Mutating a minibinder against an ImmA/IrrE family metallo-endopeptidase

The target is an ImmA/IrrE family metallo-endopeptidase from Acidithiobacillus.

Target sequence: MFMPDKARLWQIRNAAQELRLAAGVVGQTMLPLNTIADFLQFRITLFQPQENNKEISGAIDYPQRIIHINSLDNVGRQRFTISHEFGHMLVHSEYQDEPGWVYDFRLPDVNHKKSIREQEADLFAAELLMPIELLREQLDINAGNLQAVANAFQVSMEALRYRLDFLNLELWSIKTTILKKFKPGQRPNDGII

Starting binder: MSSLKEAARRAARYVKEKAPGKSRSEVSRLITEAVQKVLADNDDDDDDDDDEAIQTIAQEMAEELGVNPLSIKIDLIEVLSR

The predicted pose of the binder on its target:
């Protein structure tokens, strides 16, 4: 799992937060993706794959402003794919001038990693679907029941695991700050102990 | 129980006592300060133990507060990552 530098992480995170705000869905745990698509002036449609394109998870038709989603994927995967495509629109905006379709494939090479751009779109999707404040609320409510957390967001357990694994990686990236915020010889007077 | 675990549990009880009436962000700051204080008061010269100490504190505080340990880690991220 990659970790973007701090500035890029916050750029991606802020783009997801601003999209929720602009579309009027900031506090909604079950994110209404059609509301966001309407704000972006895109339609979401399903396609039934044939043998020659069953590896395609989604596609964006920028001239027609349509997001095509593989109908054979379950709802949680479809929601993640839609959010991943929103990621390309918001943080890879140079693709908006493409004269044709931009495809996303589900069949990775066994030994290849996703490109940086694909990994950034995945990160955007996780940030959009499971913003950190709402995620904390669900973890507080549902403690050790991660399936209940995933259900609240209408995401797969795989997507929730991705989100949580990234946050653990982010935690370790700030380890020095955790340890050094408290200067030697300086004690809080708040009575913690 | 180790002194680290005992300190983490005391810190969680303090947070639990002070949390009523506070906003969620104020609680996140209380939790973060509690974690940092427990780390500082239980200072260990071996940097390799810091990862385990943070994990132990998060686990013990979460158990006392009745939340997922990841919620404690999220509090640290939100307060310290700005």
């Amino acid at each position: 799992m990659f970790m973007p530098d701090k500035a890029r992480l916050w750029q991606i995170r802020n783009a997801a937060q601003e999209l929720r705000l602009a579309a009027g869905v900031v506090g909604q745990t079950m994110l209404p993706l059609n509301t966001i698509a309407d704000f972006l002036q895109f339609r979401i449609t399903l396609f039934q794959p044939q043998e020659n394109n069953k590896e395609i998870s989604g596609a964006i038709d920028y001239p027609q402003r349509i997001i095509h989603i593989n109908s054979l994927d379950n709802v949680g995967r479809q929601r993640f794919t839609i959010s991943h495509e929103f990621g390309h629109m918001l943080v890879h905006s140079e693709y908006q001038d493409e004269p044709g379709w931009v495809y996303d494939f589900r069949l990775p090479d066994v030994n290849h990693k996703k490109s940086i751009r694909e990994q950034e779109a995945d990160l955007f999707a996780a940030e959009l679907l499971m913003p950190i404040e709402l995620l904390r609320e669900q973890l507080d409510i549902n403690a050790g029941n991660l399936q209940a957390v995933a259900n609240a967001f209408q995401v797969s357990m795989e997507a929730l695991r991705y989100r949580l694994d990234f946050l653990n990686l982010e935690l370790w990236s700030i380890k020095t700050t955790i340890l050094k915020k408290f200067k030697p010889g300086q004690r809080p007077n708040d009575g913690i102990i | 129980m180790s002194s680290l675990k005992e300190a983490a549990r005391r810190a969680a009880r303090y947070v639990k006592e002070k949390a009523p009436g506070k906003s969620r962000s104020e609680v996140s700051r209380l939790i973060t300060e509690a974690v940092q204080k427990v780390l500082a008061d239980n200072d260990d010269d071996d940097d390799d133990d810091d990862d385990e100490a943070i994990q132990t504190i998060a686990q013990e505080m979460a158990e006392e507060l009745g939340v997922n340990p990841l919620s404690i880690k999220i509090d640290l991220i939100e307060v310290l990552s700005r």

All structures and binding outcomes here are computed predictions, not laboratory measurements.

The first candidate carried D41S, D50W and I74N, and its modelled interaction was much weaker than the starting binder's. No reliable placement emerged. In the binder, D41 (helix 2) had only grazed the target, D50 (helix 3) had rested on target L179, and I74 (helix 4) had nestled among target I132, L135, R136 and L167. Polar asparagine probably suited that largely hydrophobic patch poorly, though the other mutations may have contributed.

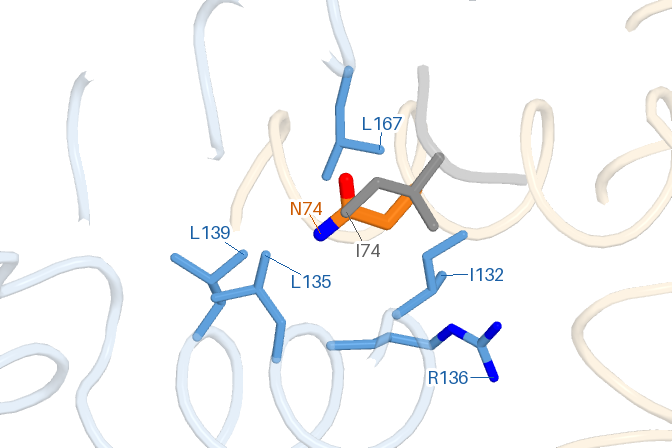
Binder I74N near target I132, L135, R136 and L167, with the old side chain gray, the new one orange and target residues blue. Throughout, dashed lines are the polar contacts of just the one model drawn; a bond that most other predictions lack is treated as absent in the text.

L39S, in helix 2, left the modelled interaction about the same. Serine still touched target L179, and binder I54 gained a contact there, perhaps offsetting the smaller side chain. The parent sequence, meaning the best design so far, remained the starting binder.

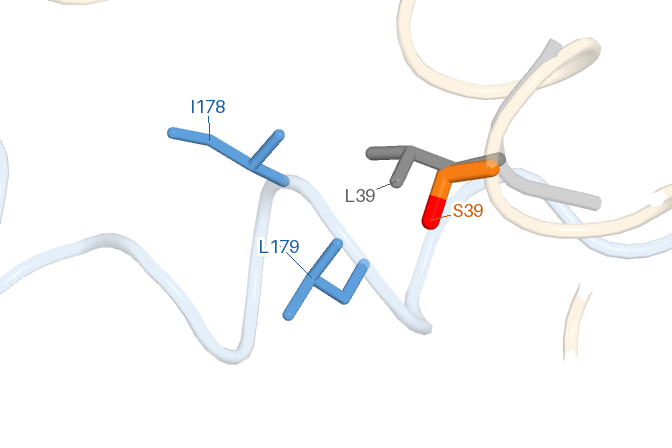
Binder L39S beside target I178 and L179.

With Q36E and S71A, the modelled interaction weakened sharply, and the binder's position became uncertain. Q36 in helix 2 had hydrogen-bonded to the backbone of target I178, and S71 in helix 4 to target D140. Neither charged glutamate nor alanine has a side-chain hydrogen-bond donor, so either loss could have mattered.

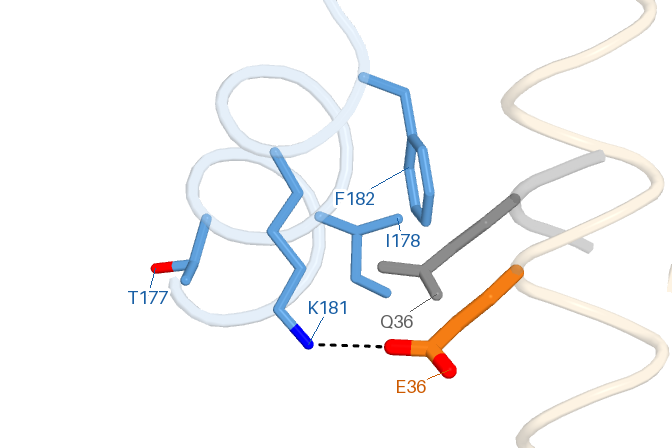
Binder Q36E near target T177, I178, K181 and F182.

V67L, in the loop before helix 4, strengthened the modelled interaction. Both valine and leucine lay against target D140. The longer side chain may have fitted more snugly, but the contacts did not reveal why it helped. This candidate became the parent sequence.

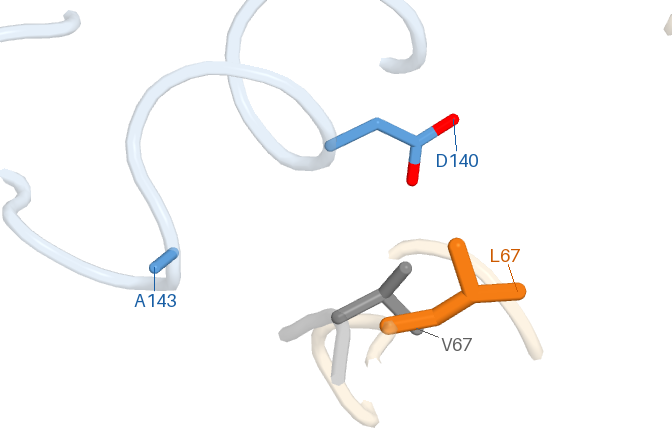
Binder V67L beside target D140 and A143.

Next came I77W and L80I in helix 4, giving a much weaker modelled interaction. I80 kept the contacts with target T177 and I178. Tryptophan at binder position 77 reached target W10 and R13 and hydrogen-bonded to E170, but abandoned L167 and L171. Binder I74 also lost target L167, suggesting that the bulky ring disturbed the hydrophobic fit.

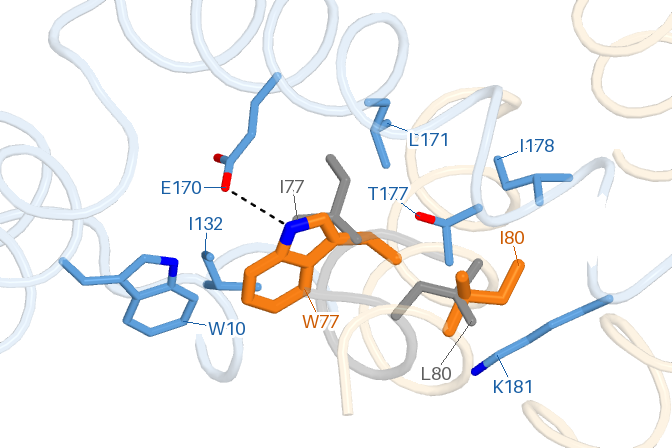
Binder I77W and L80I near target W10, I132, E170, L171, T177 and I178.

Combining R24H, L76E and E78D weakened the modelled interaction greatly. The binder sat differently, and H24 in helix 2 had no lasting contact where arginine had touched target R136. In helix 4, E76 traded hydrophobic contact with target L171 for a salt bridge to K175, while D78 kept the bridge to target R136 but lost I132. Charge pairing apparently did not compensate for lost packing.

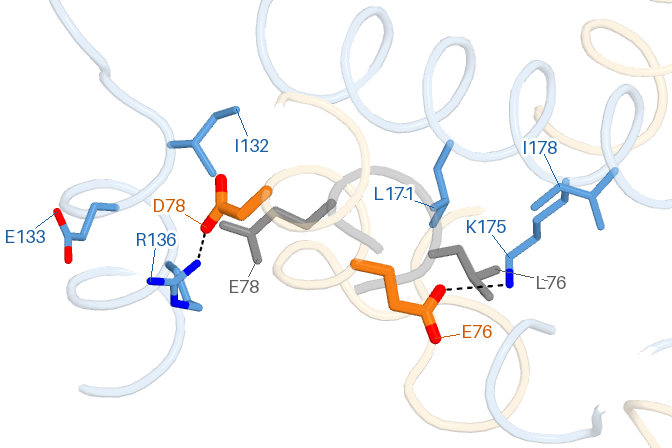
Binder E78D and L76E near target I132, R136, L171 and K175.

I54K alone made the modelled interaction far weaker, leaving no dependable arrangement of the complex. This helix 3 isoleucine had packed against target W172, K175 and I178. Lysine likely failed because it put a positive charge on a hydrophobic surface, beside another lysine.

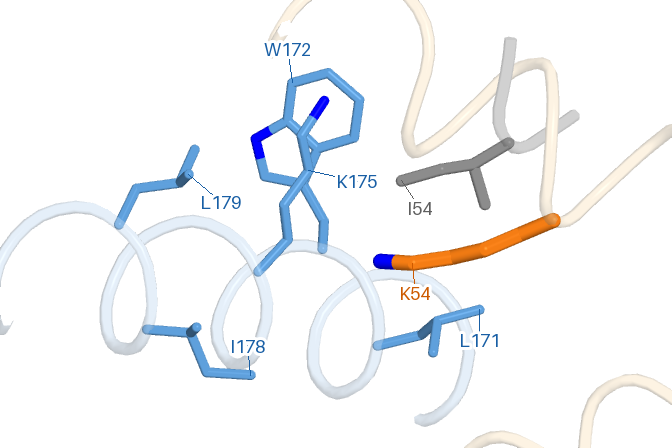
Binder I54K among target L171, W172, K175, I178 and L179.

The modelled interaction was weaker with Q36L and I54M. L36 touched target I178 but gave up the backbone hydrogen bond, which in this parent sequence went to target T177. M54 held no steady contact, so hydrophobicity alone seemed insufficient there, although the two effects could not be separated.

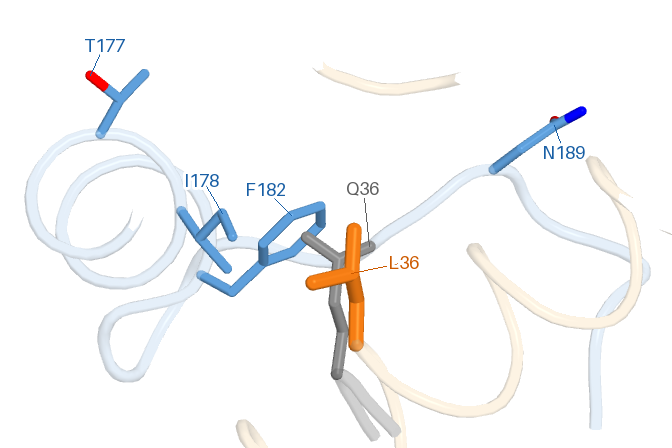
Binder Q36L near target T177, I178 and F182.

Q55L with K73L produced a stronger modelled interaction. In helix 3, L55 met target W172, where glutamine had made no lasting contact. In helix 4, L73 lay against target L171 as lysine had, but without a charge. Both plausibly suited this nonpolar surface. Binder N68 also gained hydrogen bonds to target L139 and D140, and binder S71 to the backbone of target R136. Both mutations joined the parent sequence.

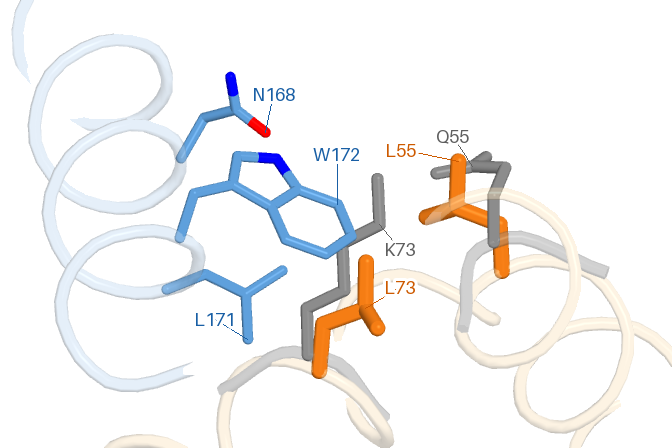
Binder K73L and Q55L near target N168, L171 and W172.

R24K and I77V, though chemically conservative, left the modelled interaction much weaker and the placement unresolved. Binder R24 had been near the like-charged target R136, while binder I77 had contacted target L167, E170 and L171. Valine may have underfilled a site that tryptophan seemed to crowd, but neither substitution was tried alone.

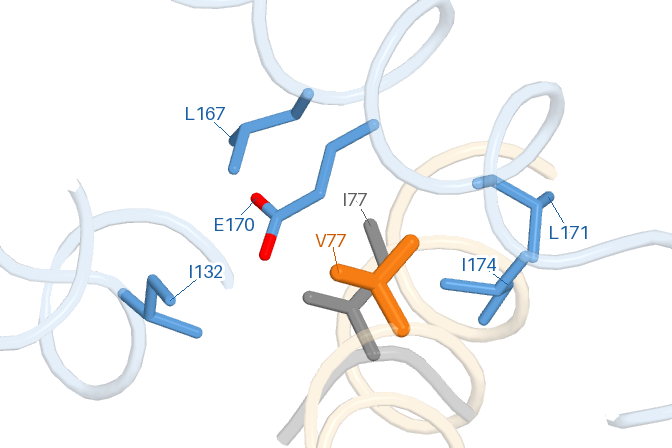
Binder I77V among target I132, L167, E170 and L171.

A candidate bearing L67F, S71M and L73Q had a far weaker modelled interaction, with no trustworthy binding position. Methionine could not replace the hydrogen bonds from binder S71 to target R136 and D140. Phenylalanine added bulk where leucine had met target D140, and glutamine added polarity where leucine had met target L171. Any of these could have been responsible.

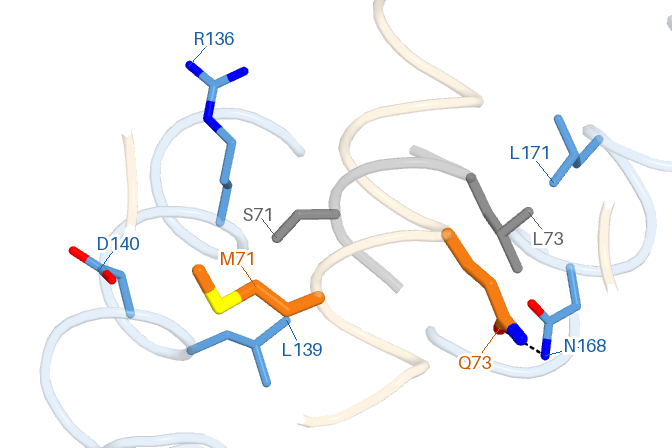
Binder S71M and L73Q near target R136, D140 and L171.

L39Y weakened the modelled interaction. Tyrosine still touched target L179, while binder S71 lost its hydrogen bond to the backbone of target R136. Since serine had been tolerated at position 39, the ring may have been too large, though the local contacts did not establish this.

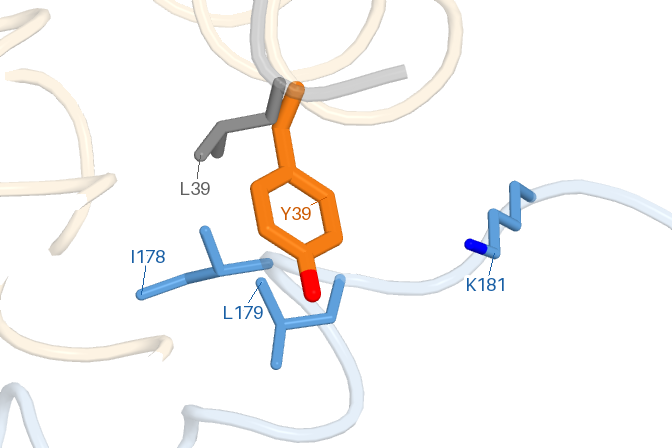
Binder L39Y beside target I178, L179 and K181.

E33D with I54L also gave a weaker modelled interaction. Position 33, in helix 2, only brushed the target before and after. L54 merely grazed target L171 and I178, and both it and binder L55 lacked their former contact with target W172. Together with the methionine variant, this suggested that isoleucine's particular branching mattered.

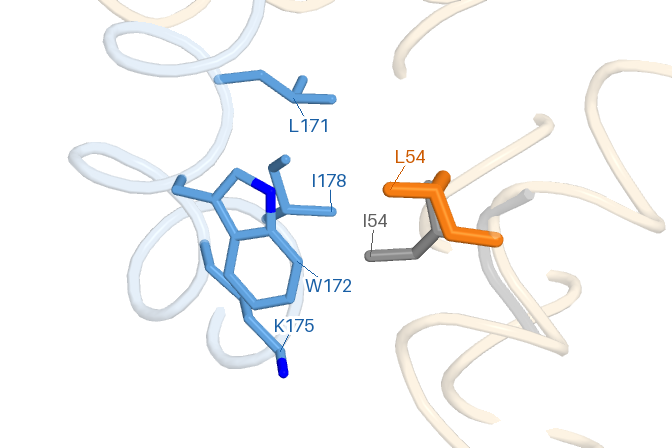
Binder I54L near target L171, W172 and I178.

When E33D was paired with I74V, the modelled interaction fell steeply. D33 formed a salt bridge with target K181, but V74 lost target L135 and L167, retaining I132 and R136. Several hydrogen bonds from binder N68 and S71 vanished too. The shorter valine probably could not reach across the hydrophobic patch.

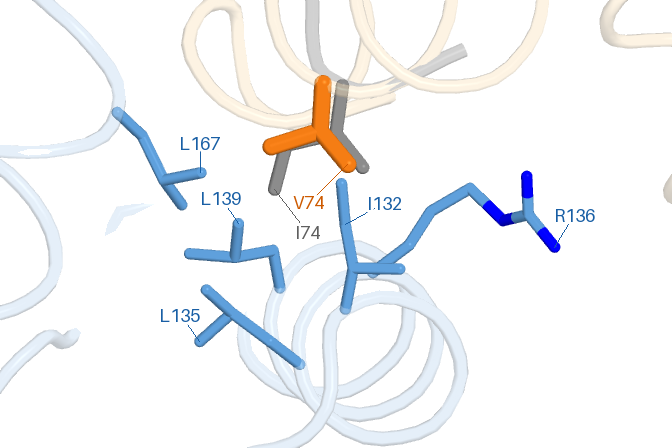
Binder I74V among target I132, L135, R136 and L167.

L70V and D75E, both in helix 4, made the modelled interaction much weaker, and the complex could not be placed with confidence. Binder L70 had leaned on target L139, and binder D75 had formed a salt bridge with target R136. Shortening the first or lengthening the second may have spoiled the spacing.

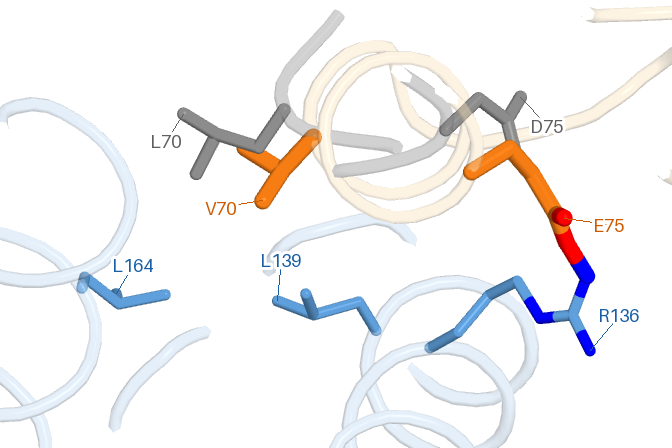
Binder L70V and D75E near target R136, L139 and L164.

With D43E, N68S and E78M, the modelled interaction grew stronger. E43, in the loop after helix 2, made a salt bridge to target K181 that the shorter aspartate had not. M78 gave up the bridge to target R136 but packed against I132, E133 and R136, plausibly relieving repulsion from E133. Loop residue S68 lost asparagine's hydrogen bonds, while binder S28 gained one to target R136. No single mutation could be credited, and all three entered the parent sequence.

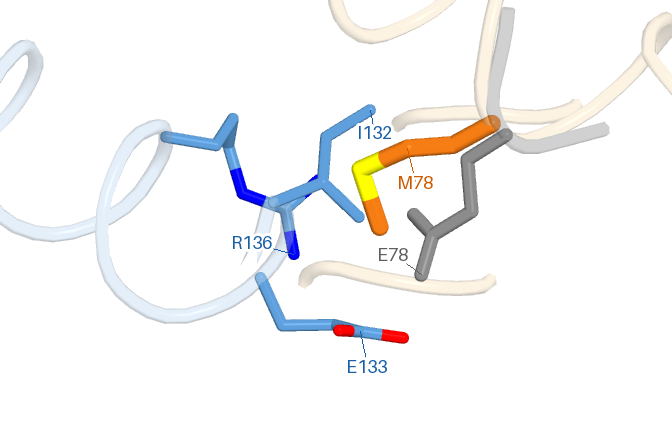
Binder E78M beside target I132, E133 and R136.

A12G, K37Q and S81G left the modelled interaction essentially unchanged. Position 12 in helix 1 made no lasting contact either way, and Q37 in helix 2 only skimmed target F182. Near the binder's end, G81 lost serine's hydrogen bond to target E170 and its close contact with I174, which were apparently dispensable. These mutations were not kept.

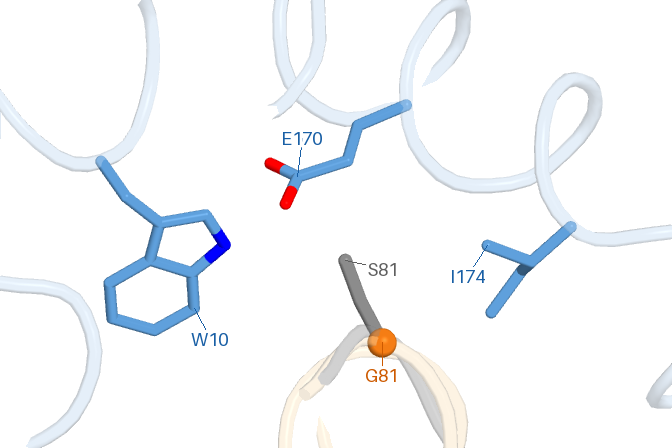
Binder S81G near target W10, E170 and I174.

The best design overall carried D43E, Q55L, V67L, N68S, K73L and E78M. Its interface was predicted with confidence, and its modelled interaction was much stronger than the starting binder's.

Final binder: MSSLKEAARRAARYVKEKAPGKSRSEVSRLITEAVQKVLADNEDDDDDDDDEAILTIAQEMAEELGLSPLSILIDLIMVLSR

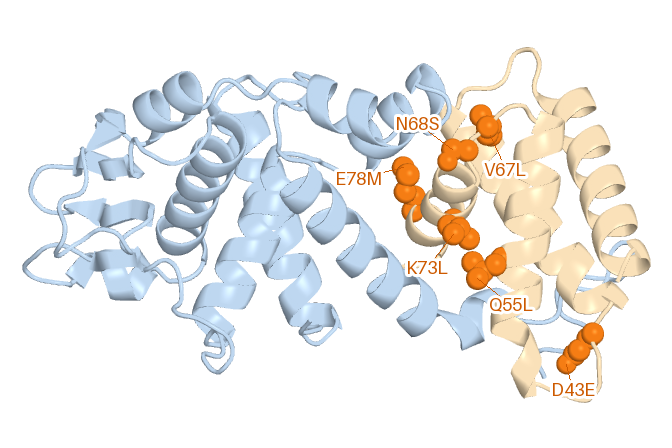
The final complex, with the target pale blue, the binder pale orange and the mutated side chains as orange spheres.

For this target, the predictions favor closely fitted hydrophobic side chains on binder helices 3 and 4. Isoleucine appears best suited to position 54, against target W172 and I178, and to positions 74 and 77, against target I132, L135, L167 and L171. Leucine is favored at binder positions 55, 67, 70, 73 and 76, and methionine at 78. Around this core, the models favor binder Q36 hydrogen-bonding to the target backbone, S71 to target D140, and salt bridges from binder R24, E43 and D75 to target D140, K181 and R136, respectively.

The predictions argue against charge at binder position 54 and an aromatic ring at 39. They also discourage resizing the core isoleucines or trading hydrophobic contacts for salt bridges, although that advice, like most of the preferences above, rests on mutations made in combination.